Minibinder mutants against a Bacillota response regulator

The target is a response regulator from Bacillota.

Target sequence: MSLTSSQILSKGNSAKFIELIQRYNKGELVYPGVLIRKLGISQTQAYKVLDMLKEQGILEINYEVYCHECSQFKGPIYETFGKIPEELDCECCGVKLDPLNNSIVIYKMIAD

Starting binder sequence: SALEAAVRRFLDRAGVTDPDEREVIIMIGRHWFAIHSKEEQARASVEQYEPIGRTAIENWKIMGRIRQ

Modelled complex:
Amino acid sequence: MSLTSSQILSKGNSAKFIELIQRYNKGELVYPGVLIRKLGISQTQAYKVLDMLKEQGILEINYEVYCHECSQFKGPIYETFGKIPEELDCECCGVKLDPLNNSIVIYKMIAD
Amino acid sequence: SALEAAVRRFLDRAGVTDPDEREVIIMIGRHWFAIHSKEEQARASVEQYEPIGRTAIENWKIMGRIRQ
């Protein structure tokens, strides 16, 4: 239960946020952009409420590989940083990718 | 912390002045720092922290573009 989103969002947007989050199933990814578009909130507010849910154990951090040359995400999603292969090649353009420079933090729903 | 100081220095160089944006980018950077053991953190140099700052800023920029 996200009782503290009102510390970051307006009362109206907090209600919409709670309703939106309740529609996510375990294993689904919650992107800041969805919150920005559906709630009309800033990117800073979107990240703050998502990290609040992560601190509460509702979401967890996952990592997705991103190729800067292609400007594309290169699935799969990794549950821990250590699971990202130390050496990867971009299938599209052949550049070498590495966990630190080519990982993007994403949020995954882990609550039932 | 030394990590937060390194990220702030990188934010200054990148021209990120908004306090809320700086706070969030530092928060993002902590997710990579927290994966390192205390031993690795103690041996880390300023040069090793620099990639975390760059990655956090790029993460912010990339995720901002997705909202379109």

All structures and outcomes described here are computed predictions, not measurements.

The first mutant, Ile62Met, is predicted to bind more weakly than the starting binder, which remains the working design. Ile62, in binder helix 4, rests against target Tyr66, Phe73 and Ile104. Methionine keeps Tyr66 and Ile104 but loses Phe73, so the branched side chain probably fits this hydrophobic patch better than a flexible one.

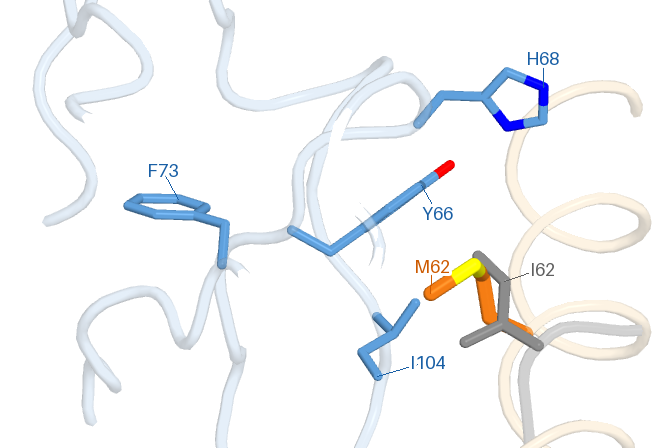
Ile62Met, with the old side chain in gray, the new one in orange, and target Tyr66, His68, Phe73 and Ile104 in blue. Each close-up shows one of several predicted models, with close polar atoms joined by dashes; the text goes by what most predictions agree on, which may be fewer bonds.

Glu23Arg/Trp32Arg, both in helix 2, gives a large predicted loss. Binder Glu23 forms a salt bridge with target Lys48, while Trp32 lies among target Tyr63, Phe81, Leu100, Ile104 and Val105. The mutant cannot be placed reliably on the target. A charge in that hydrophobic cluster is a plausible cause, although the two mutations are not separated here.

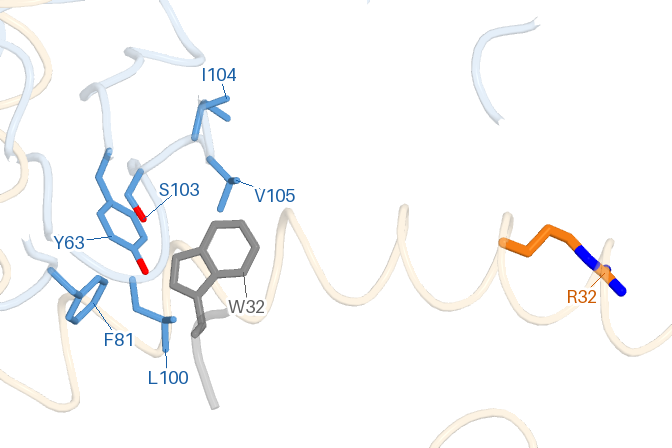
Trp32Arg, overlaid on the working design's pose, with target Tyr63, Phe81, Leu100 and Val105.

With Met27Glu/Arg67Lys, computed binding falls sharply. Met27, in helix 2, lies against target Tyr47 and Asp51, and Arg67, in the binder's tail, touches target Ile36. No dependable model of the new contacts emerges. Glutamate beside Asp51 might be repelled, but a cost from the lysine cannot be excluded.

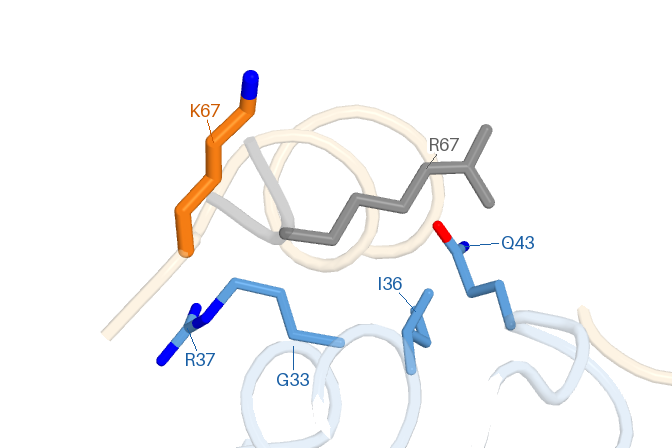
Arg67Lys with target Gly33, Ile36, Arg37 and Gln43.

Trp32Leu is predicted to bind more tightly and becomes the working design. Leucine gives up tryptophan's hydrogen bond to target Ser103 and, of its hydrophobic partners, keeps only Val105. Binder Ile52 also loses target Leu100. Meanwhile, binder Asn59 trades its hydrogen bond to target Tyr47 for one to the Ser103 backbone. The smaller residue may let Asn59 settle against the target strand, outweighing the lost packing.

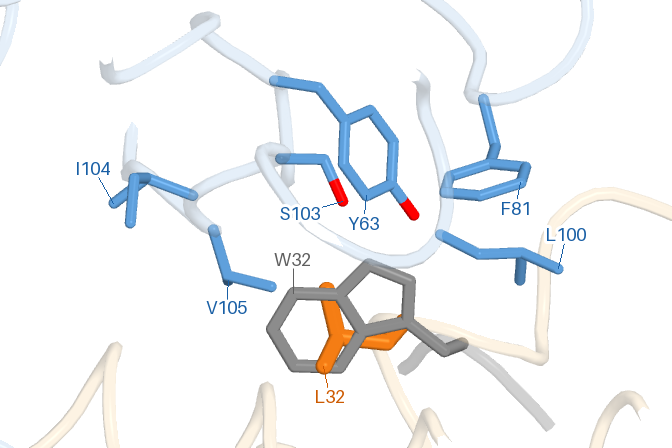
Trp32Leu with target Tyr63, Phe81, Leu100, Ser103, Ile104 and Val105.

Ile35Ala/Pro51Gln brings a large predicted gain, and both mutations are carried forward. Ala35, at the end of helix 2, keeps isoleucine's contacts with target Tyr63 and Phe81 and adds a backbone-to-backbone hydrogen bond with Phe81. Gln51, in helix 4, touches target Leu100 as proline does. Binder Ile28, Leu32 and His36 pick up target Val105, Leu100 and Phe81, respectively, although binder Thr55 loses its hydrogen bond to Leu100 and binder Glu58 leaves target His68. Alanine may allow a closer approach, and removing proline may help the helix; either could contribute.

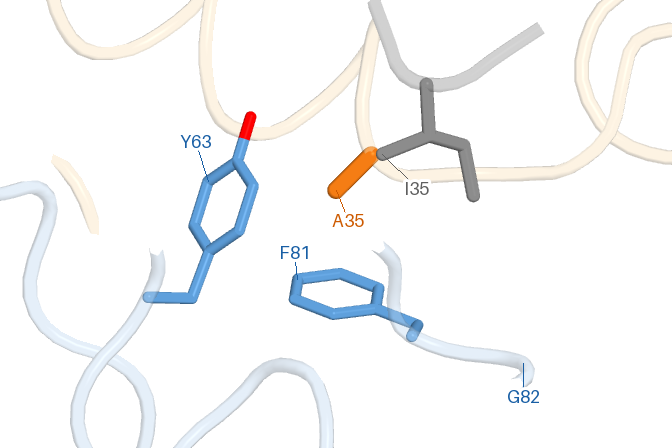
Ile35Ala with target Tyr63, Phe81 and Gly82.

Glu21Arg/Glu23Lys leaves computed binding about the same and is not kept. Binder position 21 only grazes target Thr44 with either residue. Lys23 loses the salt bridge to target Lys48 and finds no steady replacement, suggesting that this charge pair contributes little.

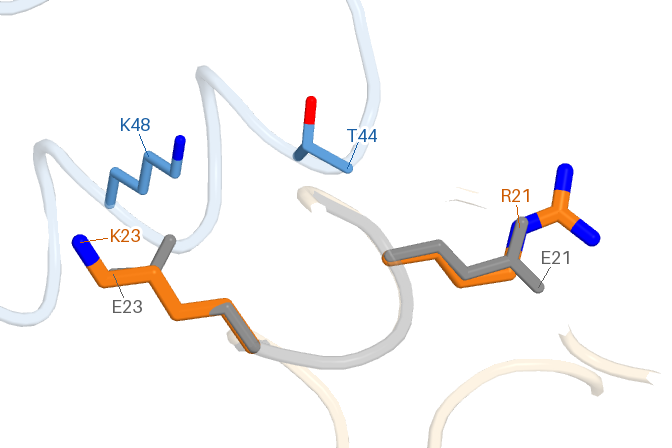
Glu21Arg/Glu23Lys with target Thr44 and Lys48.

Gln51Tyr makes no appreciable difference to predicted binding, so glutamine stays. Both side chains lean on target Leu100, and the aromatic ring finds no additional partner.

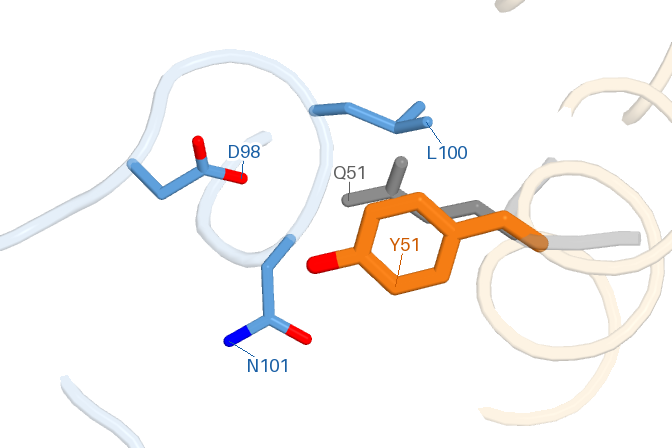
Gln51Tyr with target Asp98, Leu100 and Asn101.

Asp20Glu/Asn59Val is expected to be a much weaker binder. In the working design, Asp20 in helix 2 touches target Thr44 and pairs with target Lys48. Asn59, in helix 4, hydrogen-bonds to the target backbone at Ser103 and Val105 and rests on Ile104. The mutant's placement is uncertain. Glutamate preserves the charge, whereas valine's side chain cannot form hydrogen bonds, which makes position 59 the likelier source of trouble.

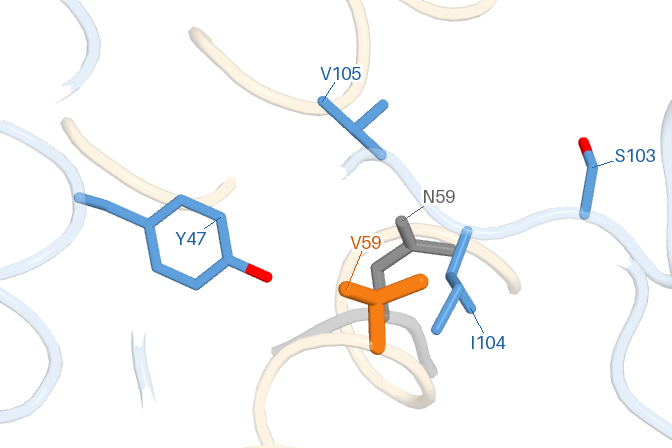
Asn59Val with target Tyr47, Ser103, Ile104 and Val105.

Asn59Leu alone produces a large predicted loss, again without a trustworthy bound arrangement. Leucine is close to asparagine in size and shape but lacks its amide. This points to the hydrogen bonds with target Ser103 and Val105 as the important feature, since covering backbone polar groups without pairing them is generally costly.

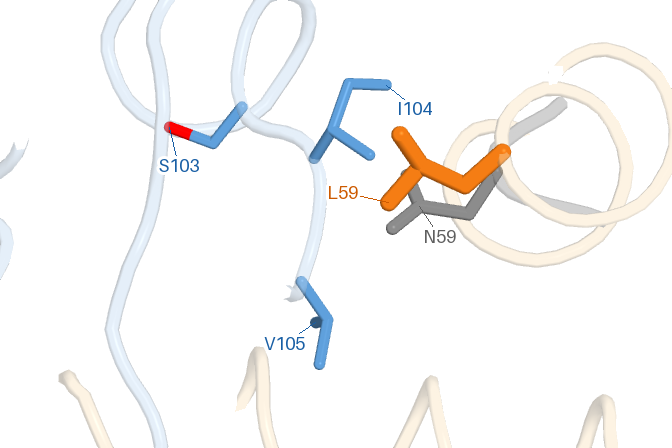
Asn59Leu, overlaid on the working design's pose, with target Ser103, Ile104 and Val105.

Asn59Tyr is predicted to bind far more weakly. Tyrosine contacts target Tyr47, Ile104 and Val105, hydrogen-bonding to Tyr47 and the Val105 backbone, but the Ser103 bond is gone. Binder Ile28, Ile62 and Met63 also lose target Val105, Ile104 and Pro32, respectively. The ring apparently cannot reproduce the compact amide's geometry and disturbs its neighbours, so Asn59 stays.

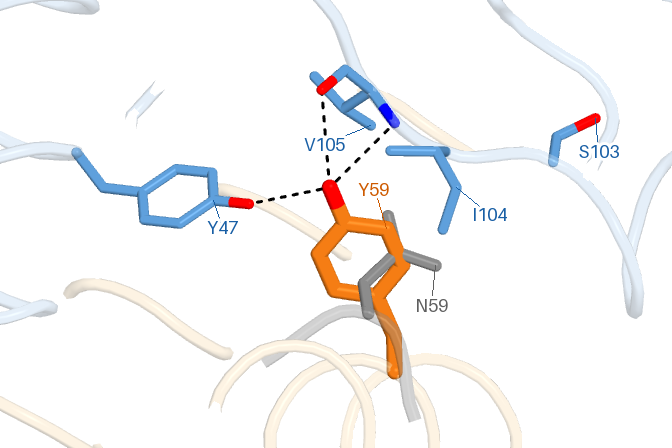
Asn59Tyr with target Tyr47, Ser103, Ile104 and Val105.

For Ile66Val/Gln68Asp, in the binder's tail, computed binding is essentially unchanged, and neither mutation is adopted. Val66 loses isoleucine's contact with target Phe73 and merely brushes target Arg37, while Asp68 gives up glutamine's faint contact with Arg37. These tail contacts seem dispensable.

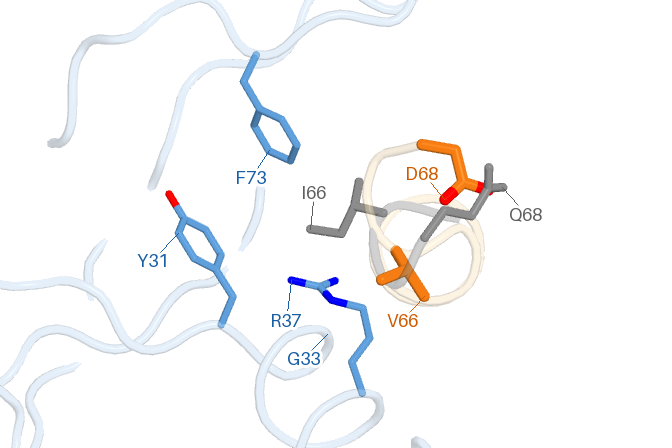
Ile66Val/Gln68Asp with target Tyr31, Gly33, Arg37 and Phe73.

Ala35Gly/Gln51Lys is predicted to bind about as well as the working design, which is retained. Gly35 loses alanine's packing but preserves the backbone bond with target Phe81 and makes another from its backbone to target Tyr63. Lys51 still touches target Leu100. This fits the idea that backbone approach matters more at binder position 35 than side-chain bulk.

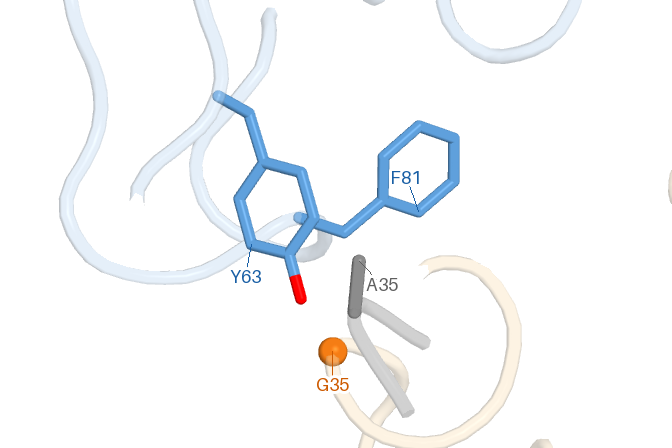
Ala35Gly with target Tyr63 and Phe81.

Computed binding goes down with Leu32Phe/Ile66Trp. Where leucine meets target Leu100 and Val105, phenylalanine meets Tyr63, Phe81, Ser103, Ile104 and Val105. Trp66 exchanges target Phe73 for Glu64 and Ile104. Binder Thr55 regains its bond to Leu100, but binder Ile28 loses Val105, and Asn59 switches from target Ser103 back to Tyr47. That resembles the arrangement with Trp32, hinting that a ring here hinders seating, though Trp66 may share the blame.

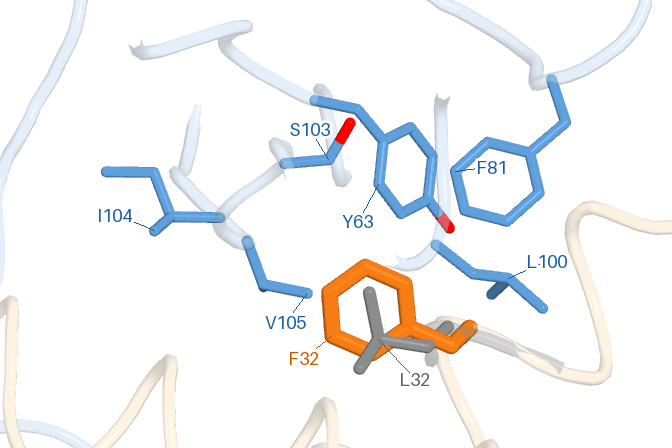
Leu32Phe with target Tyr63, Phe81, Leu100, Ser103, Ile104 and Val105.

Glu23Gly/Gln68Ser yields neither a predicted gain nor a loss and is set aside. Glycine removes the salt bridge to target Lys48, and serine drops the glancing contact with target Arg37. Once more, neither interaction appears necessary.

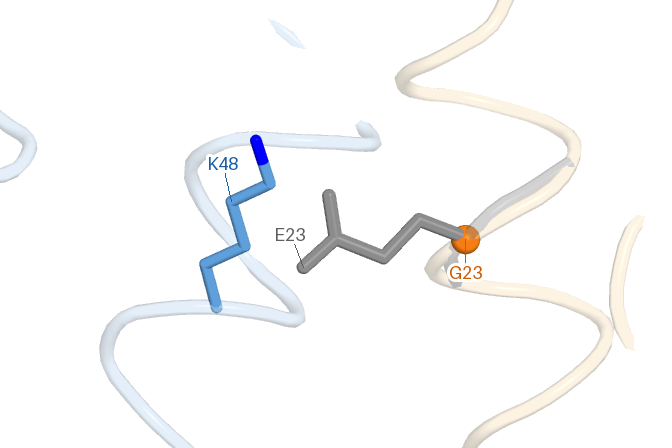
Glu23Gly with target Lys48.

With Arg65Leu/Arg67Leu, predicted binding holds level, and the working design stands. Binder position 65, in helix 4, has no persistent target contact either way. Leu67 keeps arginine's current contact with target Gly33 and adds target Tyr31, without evident benefit.

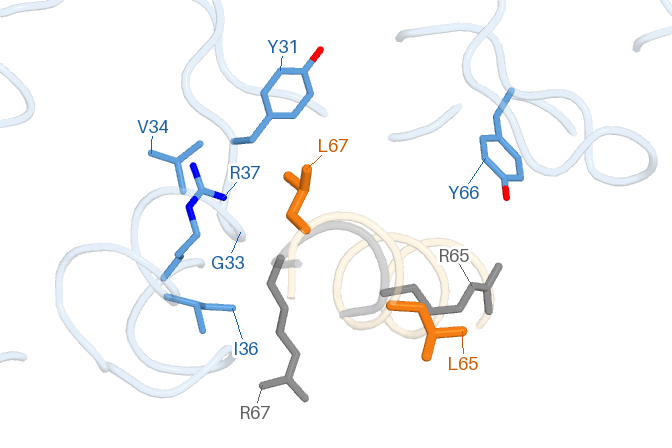
Arg65Leu/Arg67Leu with target Tyr31, Gly33, Ile36 and Arg37.

Glu23Phe/Arg67Glu is expected to be a comparable binder and is not carried forward. Phe23 replaces the salt bridge with packing against target Lys48. Glu67 leaves target Gly33 and just reaches Arg37, to which the backbone of binder Gln68 now hydrogen-bonds. Both mutated positions seem to accept very different chemistry.

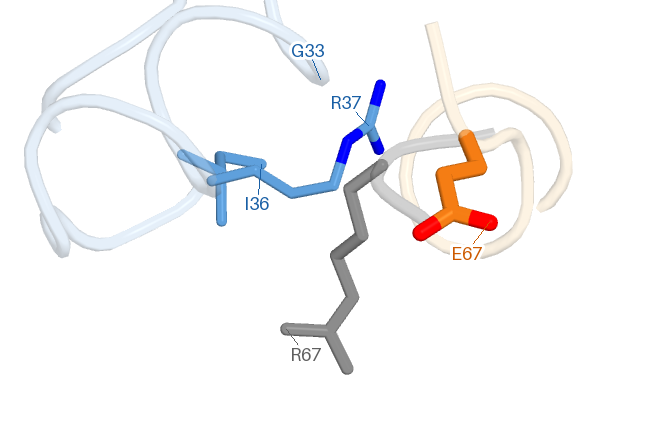
Arg67Glu with target Gly33, Ile36 and Arg37.

Met27Arg/Ala34Ile results in a large predicted loss. Arg27 forms a salt bridge with target Asp51 but abandons methionine's packing against Tyr47, and Ile34 loses alanine's light contact with target Tyr63. Binder Thr55 regains its bond to target Leu100, yet binder Ile28 and Leu32 lose target Val105 and Leu100, and Ala35 loses its backbone bond with target Phe81. Helix 2 appears to sit less well. Together with the glutamate mutant, this suggests that position 27 prefers an uncharged side chain, although neither mutation is tested alone.

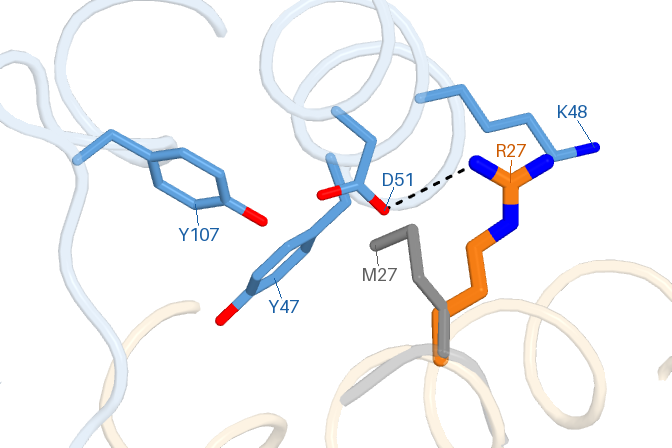
Met27Arg with target Tyr47, Lys48, Asp51 and Tyr107.

Phe10Val/His36Phe is expected to be a stronger binder, and both mutations are kept. Position 10, in helix 1, makes no steady target contact before or after. In the loop after helix 2, Phe36 retains histidine's contact with target Phe81 and also reaches Leu100. Better hydrophobic coverage is a reasonable explanation, but an indirect effect of Val10 remains possible.

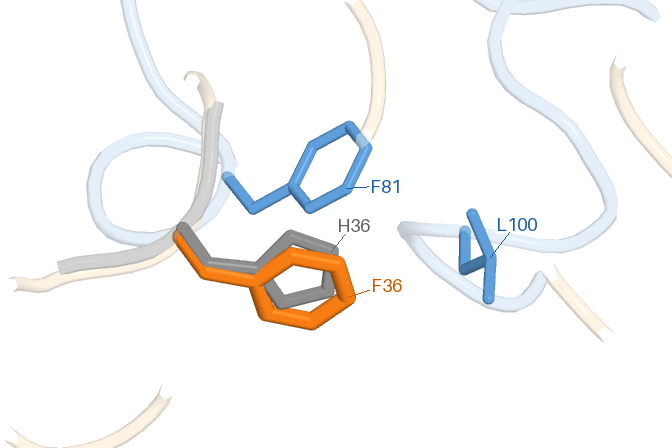
His36Phe with target Phe81 and Leu100.

The best design overall carries Phe10Val/Trp32Leu/Ile35Ala/His36Phe/Pro51Gln and is predicted to bind far more tightly than the start, with a confidently modelled interface.

Final binder sequence: SALEAAVRRVLDRAGVTDPDEREVIIMIGRHLFAAFSKEEQARASVEQYEQIGRTAIENWKIMGRIRQ

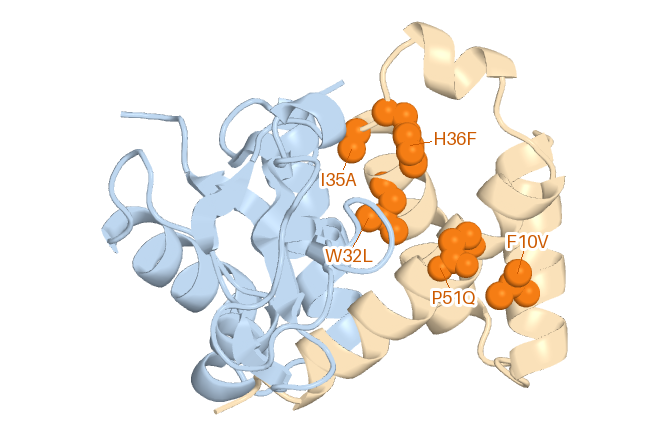
The whole final complex, with the target in pale blue, the binder in pale orange and the side chains that differ from the start as orange spheres.

The predictions favor a binder that seats helices 2 and 4 closely around the target strand from Ser103 to Val105. The clearest preference is for asparagine at binder position 59, whose amide pairs with that strand's backbone. They also favor leucine over tryptophan at 32 and isoleucine over methionine at 62. Paired mutations suggest, less firmly, methionine at 27, alanine or glycine at 35, and phenylalanine at 36. Binder Val24, Ile28, His31, Trp60 and Met63 supply much of the remaining modelled interface but are never varied.

Binder positions 21, 23 and 65, and most changes to the tail, matter little to predicted binding, and position 51 accepts glutamine, tyrosine or lysine. The changes to avoid appear to be a charge at 27 or 32, an aromatic ring at 32, and a hydrophobic or bulky replacement for Asn59.